The starting design is a 90-residue minibinder of three helices, set against a TerB family tellurite resistance protein from Pseudomonadota.

Target sequence: MFESVAAFVERKIKPQRETPDDDHIMHLATAVLLLEVSRADFDVQEEELRTIVSALAERFRFSEQEVQGLVDLALTEQEHHVSIYPFVKVINDGCTPEEKKRLLLDLWKTAYADRRLDKYEEYQIRKIADLLYLPHSTFIQTKLEVQQGLD

Starting binder: SSEEIEASFSPLQKIAAGLIRGIRREFRIVQADFKRSVKAYKDEIDERGEDKISDEEIYRRFEEIEEEMRRRKNEAIQIGLDMADAVVAQ

Predicted structure:
């Protein structure tokens, strides 16, 4: 699989839109964001790669074809690629504030799955809420709502 | 395959590919150090007790750890670009 993260997210969301339930889309988005929290061993993000290749192209005066060859090689050699920004973009473009709040609730539910909150996961959820343009009060409210739902 | 793609490269493209691979190697080192720093701070939180460290301090410390990761990644990129400048100057 040698596609950009944005293309991966679009492929996973769009082909499953045969009048699908909104819950299916939210579960996919939640799963993808939680994979980012797990963080695979990652090298260069696609955006970083293109910046590096562009800077090298200027210095070496590469043609467009030579640049594309370098991009193709680098993407072929890429092992794991997990970034939240393409997912965040799709969510911001396609979700209402209420749908974003439900996503945040799902993130908290997953973070509390073993009834202990990992502080780095909490930090990541806070960053995600900010990227989704949700108020801090919503971040707190959703955390408390999930905490109160535990035994 | 990567071998097939690289076989058609000019000499300068092969040098650029090597620089990209060097930057990637540094990114893996930085990422491993980042994971260790996150774990070390989580261990510190557990040792001190969560109720003795404010949420704001915890957030600030993770931000600092991530900022250091970004700084080292940018440094690795700049070193690679400096090497490219040296090659071009020949």
């Amino acid at each position: 699989m040698f596609e950009s993260v944005a293309a991966f997210v679009e492929r996973k969301i769009k082909p499953q839109r045969e009048t699908p339930d909104d819950d299916h889309i939210m579960h996919l988005a939640t799963a993808v964001l939680l994979l980012e929290v797990s963080r695979a061993d990652f090298d260069v993000q696609e955006e970083e790669l293109r910046t590096i290749v562009s800077a090298l192209a200027e210095r070496f005066r590469f043609s467009e074809q030579e640049v594309q060859g370098l991009v193709d090689l680098a993407l072929t050699e890429q092992e794991h690629h997990v970034s939240i920004y393409p997912f965040v973009k799709v969510i911001n473009d396609g979700c209402t504030p209420e749908e974003k709040k439900r996503l945040l609730l799902d993130l908290w539910k997953t973070a509390y799955a073993d009834r202990r909150l990992d502080k780095y996961e909490e930090y990541q959820i806070r960053k995600i809420a900010d990227l989704l343009y949700l108020p801090h009060s919503t971040f707190i409210q959703t955390k408390l709502e999930v905490q109160q739902g535990l035994d | 395959s990567s071998e097939e793609i690289e076989a058609s490269f000019s000499p300068l493209q092969k040098i650029a590919a090597g620089l990209i691979r060097g930057i990637r190697r540094e990114f893996r080192i930085v990422q491993a150090d980042f994971k260790r720093s996150v774990k070390a701070y989580k261990d510190e939180i557990d040792e001190r007790g969560e109720d003795k460290i404010s949420d704001e301090e915890i957030y600030r410390r993770f931000e600092e750890i991530e900022e250091e990761m970004r700084r080292r990644k940018n440094e690795a990129i700049q070193i690679g670009l400096d090497m490219a400048d040296a090659v071009v100057a020949q």

The binder's first helix and the following loop lie against the target around Leu73. Its long second and third helices run from a hydrophobic patch at target Leu56 and Phe60 to a more polar area around target Lys119, Tyr120 and Tyr123. All structures and binding changes here are computed predictions, with nothing measured in the lab. Each step mutates the parent sequence, meaning the best binder so far.

## Step 1: Ile5 and Val38

How would binding shift if the binder took on Ile5 to Met and Val38 to Trp?

It would probably not shift, so the parent sequence stays. In the first helix, Met5 keeps target Leu73 and trades Asp72 for Thr76. In the second, Trp38 rests on target Tyr120 as valine does. A few contacts elsewhere disappear, and the larger side chains bring no net benefit.

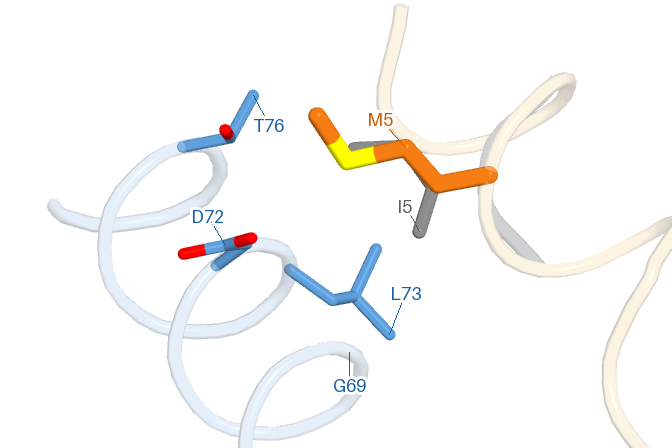
Ile5 to Met beside target Gly69, Asp72, Leu73 and Thr76, with the old side chain gray, the new one orange and target residues blue. The close-ups each come from a single predicted structure, whose polar contacts are dashed; the description keeps to bonds found in a majority of the models.

## Step 2: Ile5 and Ile77

In what direction, if any, would Ile5 to Leu and Ile77 to Val move binding?

Predicted binding stays put, and neither mutation is kept. Leu5 still meets target Asp72 and Leu73, and Val77, in the third helix, still reaches target Ile52. These similar hydrophobic side chains seem to do the same jobs.

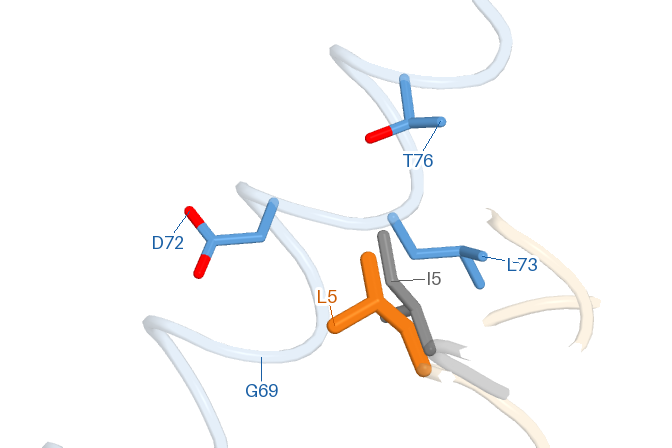
Ile5 to Leu near target Gly69, Asp72, Leu73 and Thr76.

## Step 3: Glu63 and Lys73

Does Glu63 to Asp with Lys73 to Arg make a stronger binder, a weaker one, or no change?

A stronger one, by prediction, and it becomes the parent sequence. Both mutations lie in the third helix and preserve charge. The shorter Asp63 stays against target Tyr123 and adds a hydrogen bond to it. Arg73 forms a salt bridge with target Glu48, which lysine only grazes. Either polar contact could explain the gain.

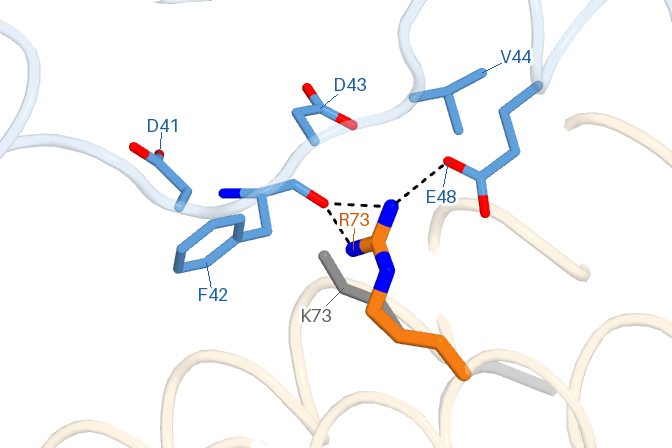
Lys73 to Arg among target Asp41, Phe42, Asp43, Val44 and Glu48.

## Step 4: Ala84

Should Ala84 to Met be welcomed, feared or shrugged off?

Feared: binding is predicted to worsen greatly, and the mutation is dropped. Alanine in the third helix sits against target Phe60. Methionine also reaches target Leu56, but binder Ala16 and Leu19 lose their hold on Phe60. The long side chain probably crowds a closely fitted patch.

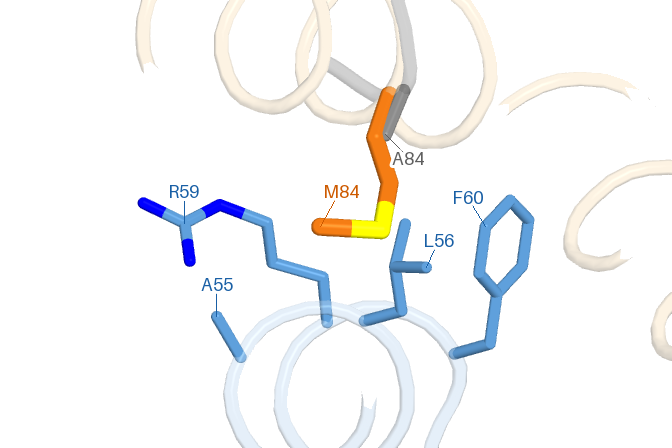
Ala84 to Met facing target Ala55, Leu56, Arg59 and Phe60.

## Step 5: Phe9 and Glu50

What is the binding consequence of Phe9 to Thr with Glu50 to Trp?

Sharply reduced binding is predicted, so the parent sequence stands. Phe9, in the first loop, covers target Gly69, Leu70 and Leu73, whereas threonine finds no lasting contact. Trp50, in the second loop, leans on target Lys119 as glutamate does. The lost ring is the likelier cause, though this pair alone cannot establish that.

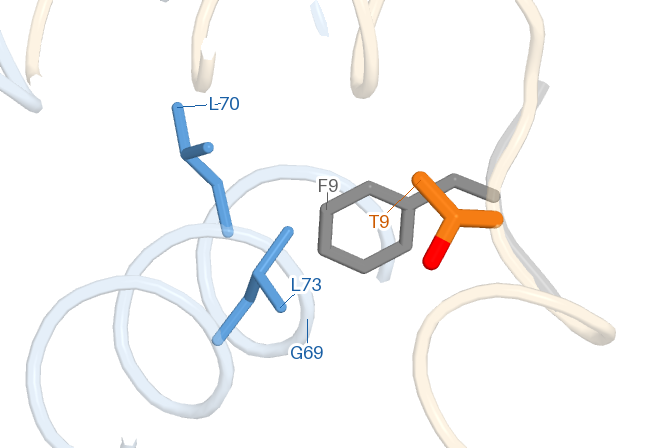
Phe9 to Thr by target Gly69, Leu70 and Leu73.

## Step 6: Phe34

How would binding respond to Phe34 to Tyr?

It would probably stay the same, and Phe34 remains. The added hydroxyl turns a marginal contact between this second-helix position and target Tyr120 into a hydrogen bond. Binder Glu66 loses its own bond to that tyrosine, so one may simply replace the other.

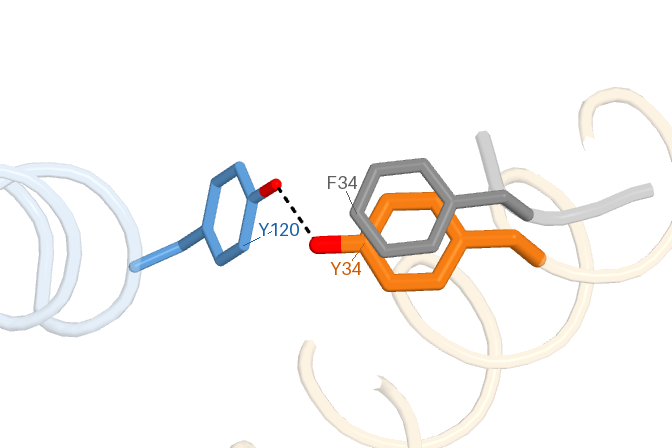
Phe34 to Tyr next to target Tyr120.

## Step 7: Ala17

Which way, if any, would Ala17 to Glu move binding?

Steeply downward in the prediction, so alanine stays. This second-helix residue only brushes target Leu70 and Leu73. Glutamate presses on Leu73, while binder Ser2 and Ile5 lose target contacts. A larger, charged group beside leucines plausibly dislodges the first helix.

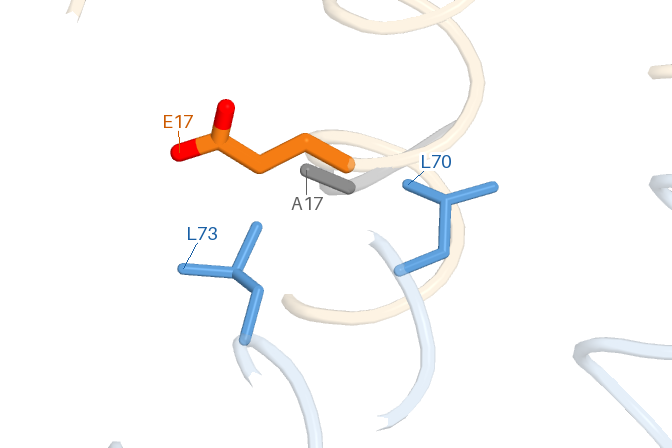
Ala17 to Glu beside target Leu70 and Leu73.

## Step 8: Ile15

Where does Ile15 to Trp belong: stronger binder, weaker binder, or no change?

No change is predicted, and it is not kept. Tryptophan reaches from the second helix onto target Phe60, which isoleucine scarcely meets. Binder Ala16 and Leu19 give up that same ring, suggesting that packing is merely redistributed.

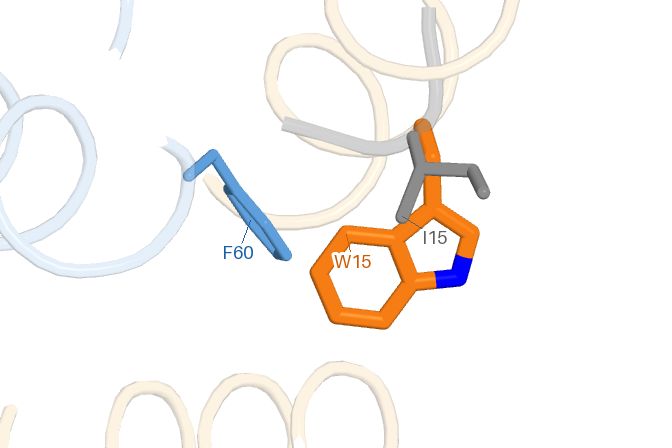
Ile15 to Trp near target Phe60.

## Step 9: Arg21 and Lys42

Are Arg21 to Trp and Lys42 to His grounds for hope, worry or neither?

Worry: predicted binding falls a long way, and both second-helix mutations are discarded. Trp21 loses arginine's salt bridge to target Glu77 and finds no stable partner. His42 trades lysine's salt bridge to target Asp118 for hydrogen bonds to Asp118 and the Tyr120 backbone. These acidic sites may prefer positive partners, but the two effects cannot be separated.

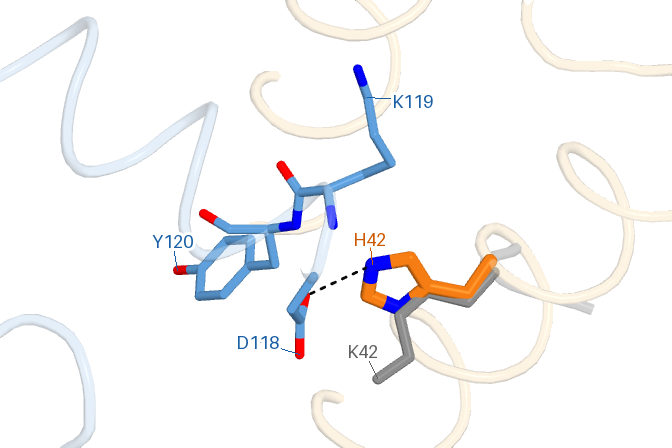
Lys42 to His with target Asp118, Lys119 and Tyr120.

## Step 10: Leu81

What does Leu81 to Met mean for binding?

Essentially unaltered binding is predicted, so leucine stays. From the third helix, both side chains lie against target Ala55, Leu56 and Arg59. Methionine also reaches target Ile52, but leucine apparently fills the site well enough.

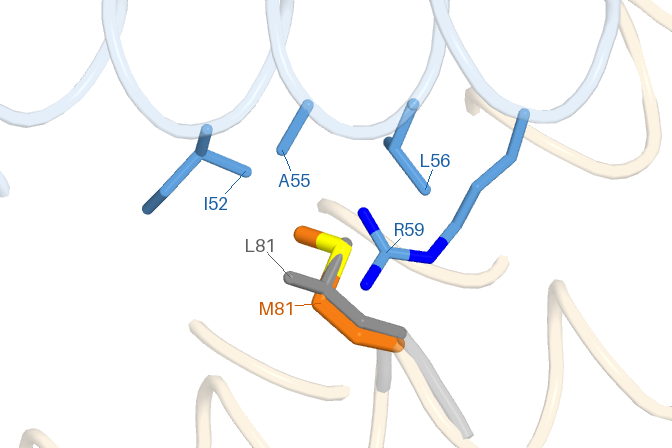
Leu81 to Met among target Ile52, Ala55, Leu56 and Arg59.

## Step 11: Phe9

How would binding shift with Phe9 to Thr alone?

It would likely weaken greatly, and the parent sequence is retained. The loop again loses its contact with target Gly69, Leu70 and Leu73, and binder Ser2, Ile5 and Glu6 shed contacts too. This mutation is enough to produce a drop like that in step 5. The ring probably both covers the leucines and steadies the first helix.

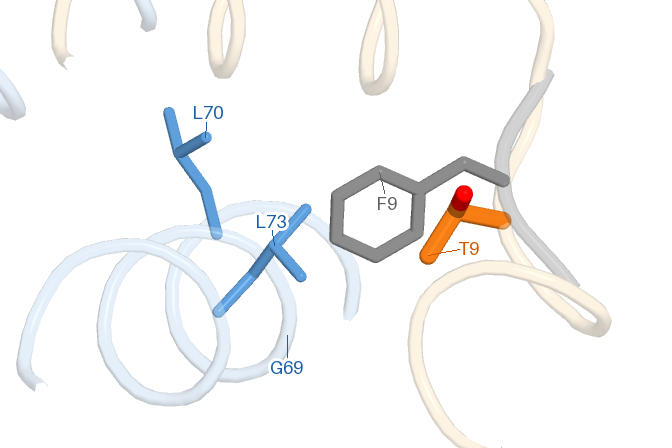
Phe9 to Thr opposite target Gly69, Leu70 and Leu73.

## Step 12: Ser2 and Tyr59

In what direction, if any, would Ser2 to Met and Tyr59 to Glu move binding?

Downward, as modelled, so neither is kept. In the first helix, Met2 adds target Leu73 and Thr76 to serine's contact with Glu77. In the third, Glu59 gains a salt bridge to target Arg126 but loses tyrosine's hydrogen bond to Glu122 and its packing against Glu122 and Phe139. A charge pair may be poor compensation for the ring, although Met2 could share the blame.

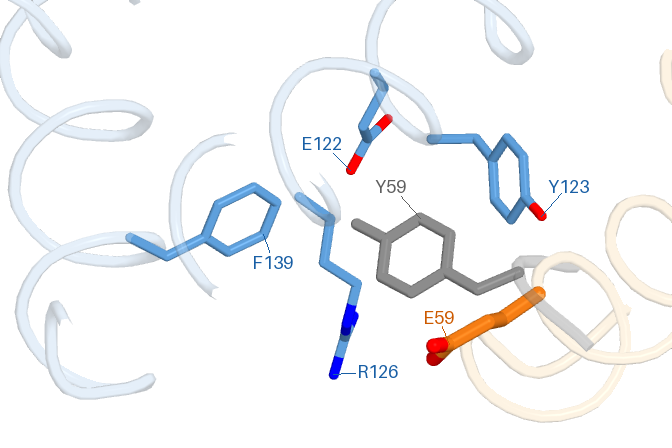
Tyr59 to Glu by target Glu122, Tyr123, Arg126 and Phe139.

## Step 13: Leu19 and Ile77

Is a binder with Leu19 to Ser and Ile77 to Arg stronger, weaker or unchanged?

It is predicted to be weaker and is set aside. Arg77 keeps target Ile52 and adds a salt bridge to Glu48. However, the small, polar Ser19 in the second helix loses target Phe60, as do binder Leu12 and Val87. Uncovering that ring may outweigh the new bridge.

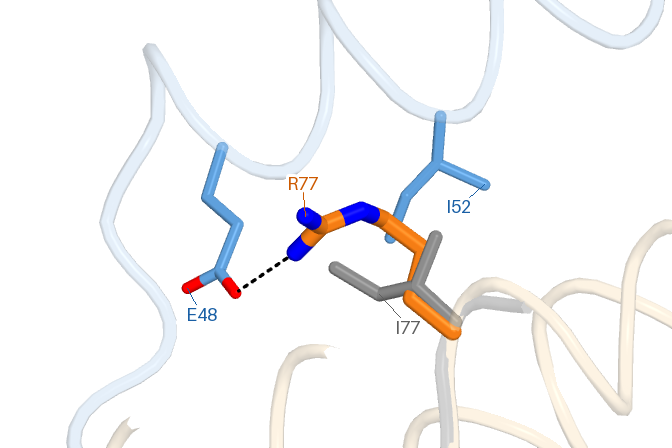
Ile77 to Arg near target Glu48 and Ile52.

## Step 14: Glu6 and Phe9

Is Glu6 to Arg with Phe9 to Met good news, bad news or neither?

Bad news: binding is expected to worsen, so the parent sequence stays. In the first helix, Arg6 replaces a like-charge encounter with target Glu77 by a salt bridge, which should help. Met9 holds target Leu70 and Leu73 but misses Gly69. Methionine may be only a partial substitute for the ring, though neither mutation is tested alone.

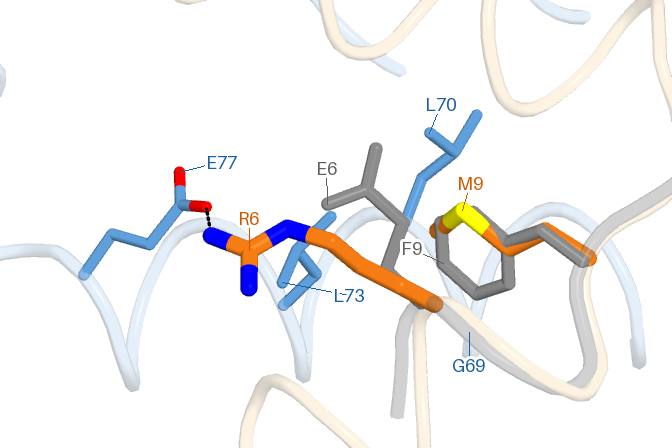
Phe9 to Met and Glu6 to Arg with target Gly69, Leu70, Leu73 and Glu77.

## Step 15: Phe9 and Leu12

What is the binding consequence of Phe9 to Gln with Leu12 to Val?

Greatly reduced binding is predicted, and both are dropped. Val12, in the second helix, preserves leucine's contacts with target Phe60 and Phe62. The polar Gln9 merely skims target Leu70 and Leu73, which again points to the missing phenylalanine without clearing valine.

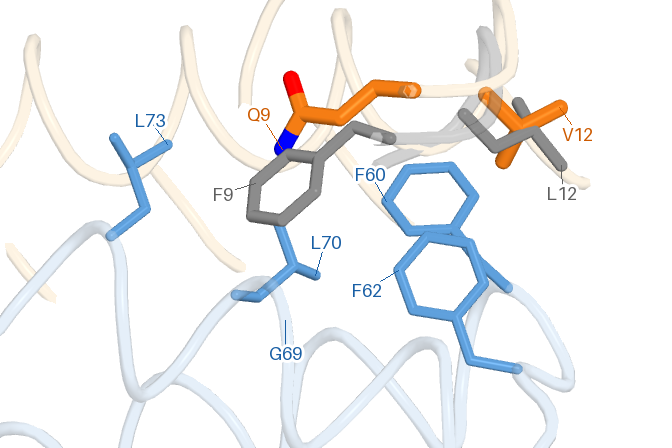
Phe9 to Gln and Leu12 to Val beside target Phe60, Phe62, Gly69, Leu70 and Leu73.

## Step 16: Ser10

How would binding shift if the binder took on Ser10 to Asn?

It would probably hold level, and serine stays. Asparagine in the first loop makes a hydrogen bond to target Glu66, which serine hardly reaches. Such a bond may gain little over the bonds both groups could make with water.

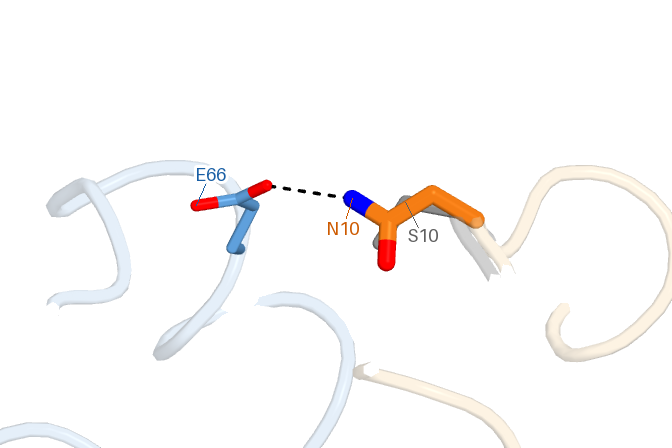
Ser10 to Asn next to target Glu66.

## Step 17: Arg24

Which way, if any, would Arg24 to Leu move binding?

Upward in the prediction, making this the new parent sequence. Arginine in the second helix lies on target Ala74 and hydrogen-bonds to its backbone. Leucine instead settles against target Leu49 and Gln78, while binder Leu19 and Ile20 pick up target Leu56 and Leu70, respectively. A compact hydrophobic side chain seems to seat this helix better.

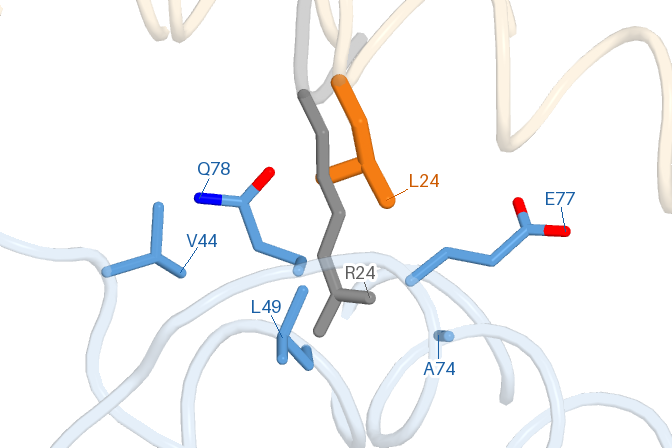
Arg24 to Leu among target Val44, Leu49, Ala74, Glu77 and Gln78.

## Step 18: Ile5 and Arg21

Does Ile5 to Phe with Arg21 to Thr make a stronger binder, a weaker one, or no change?

A weaker one, by prediction, and it is not kept. Phe5 retains target Asp72 and Leu73 and adds Thr76. Thr21 forfeits the salt bridge to target Glu77 and only grazes Leu73. As in step 9, losing that bridge is a plausible cause, but it is not isolated.

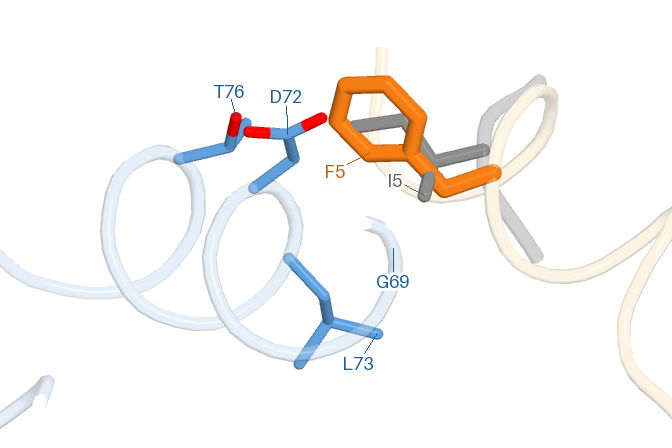
Ile5 to Phe near target Gly69, Asp72, Leu73 and Thr76.

## What the target favors

The best design carries Glu63 to Asp, Lys73 to Arg and Arg24 to Leu. It is predicted to bind far better than the start, with a confidently modelled interface.

Final binder: SSEEIEASFSPLQKIAAGLIRGILREFRIVQADFKRSVKAYKDEIDERGEDKISDEEIYRRFDEIEEEMRRRRNEAIQIGLDMADAVVAQ

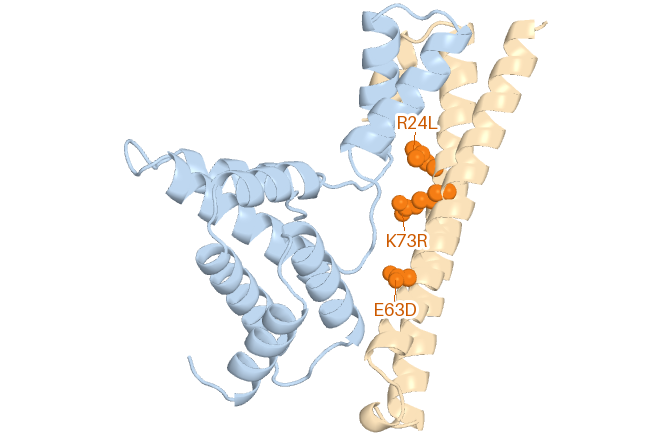
The final complex, with the target pale blue, the binder pale orange and side chains that differ from the start as orange spheres.

The predictions favor close hydrophobic packing: phenylalanine at binder position 9 over target Leu70 and Leu73, leucine at 24 against target Leu49, and binder Leu12, Ala16 and Leu19 around target Phe60. They also favor alanine at 17 and 84, where glutamate and methionine, respectively, appear to displace neighbors.

Among polar contacts, they favor binder Asp63 and Arg73 as a pair. Asp63 bonds to target Tyr123, while Arg73 ends up bonding to the backbone of target Phe42, so its earlier salt bridge may not be essential. Paired mutations suggest, less firmly, keeping tyrosine at 59 and positive charges at 21 and 42, opposite target Glu77 and Asp118.

Similar hydrophobic residues seem interchangeable at binder positions 5, 77 and 81, and a new hydrogen bond from 10 or 34 brings no predicted gain. What the predictions chiefly disfavor is a polar residue at 9, bulk or charge at 17, and crowding or uncovering target Phe60.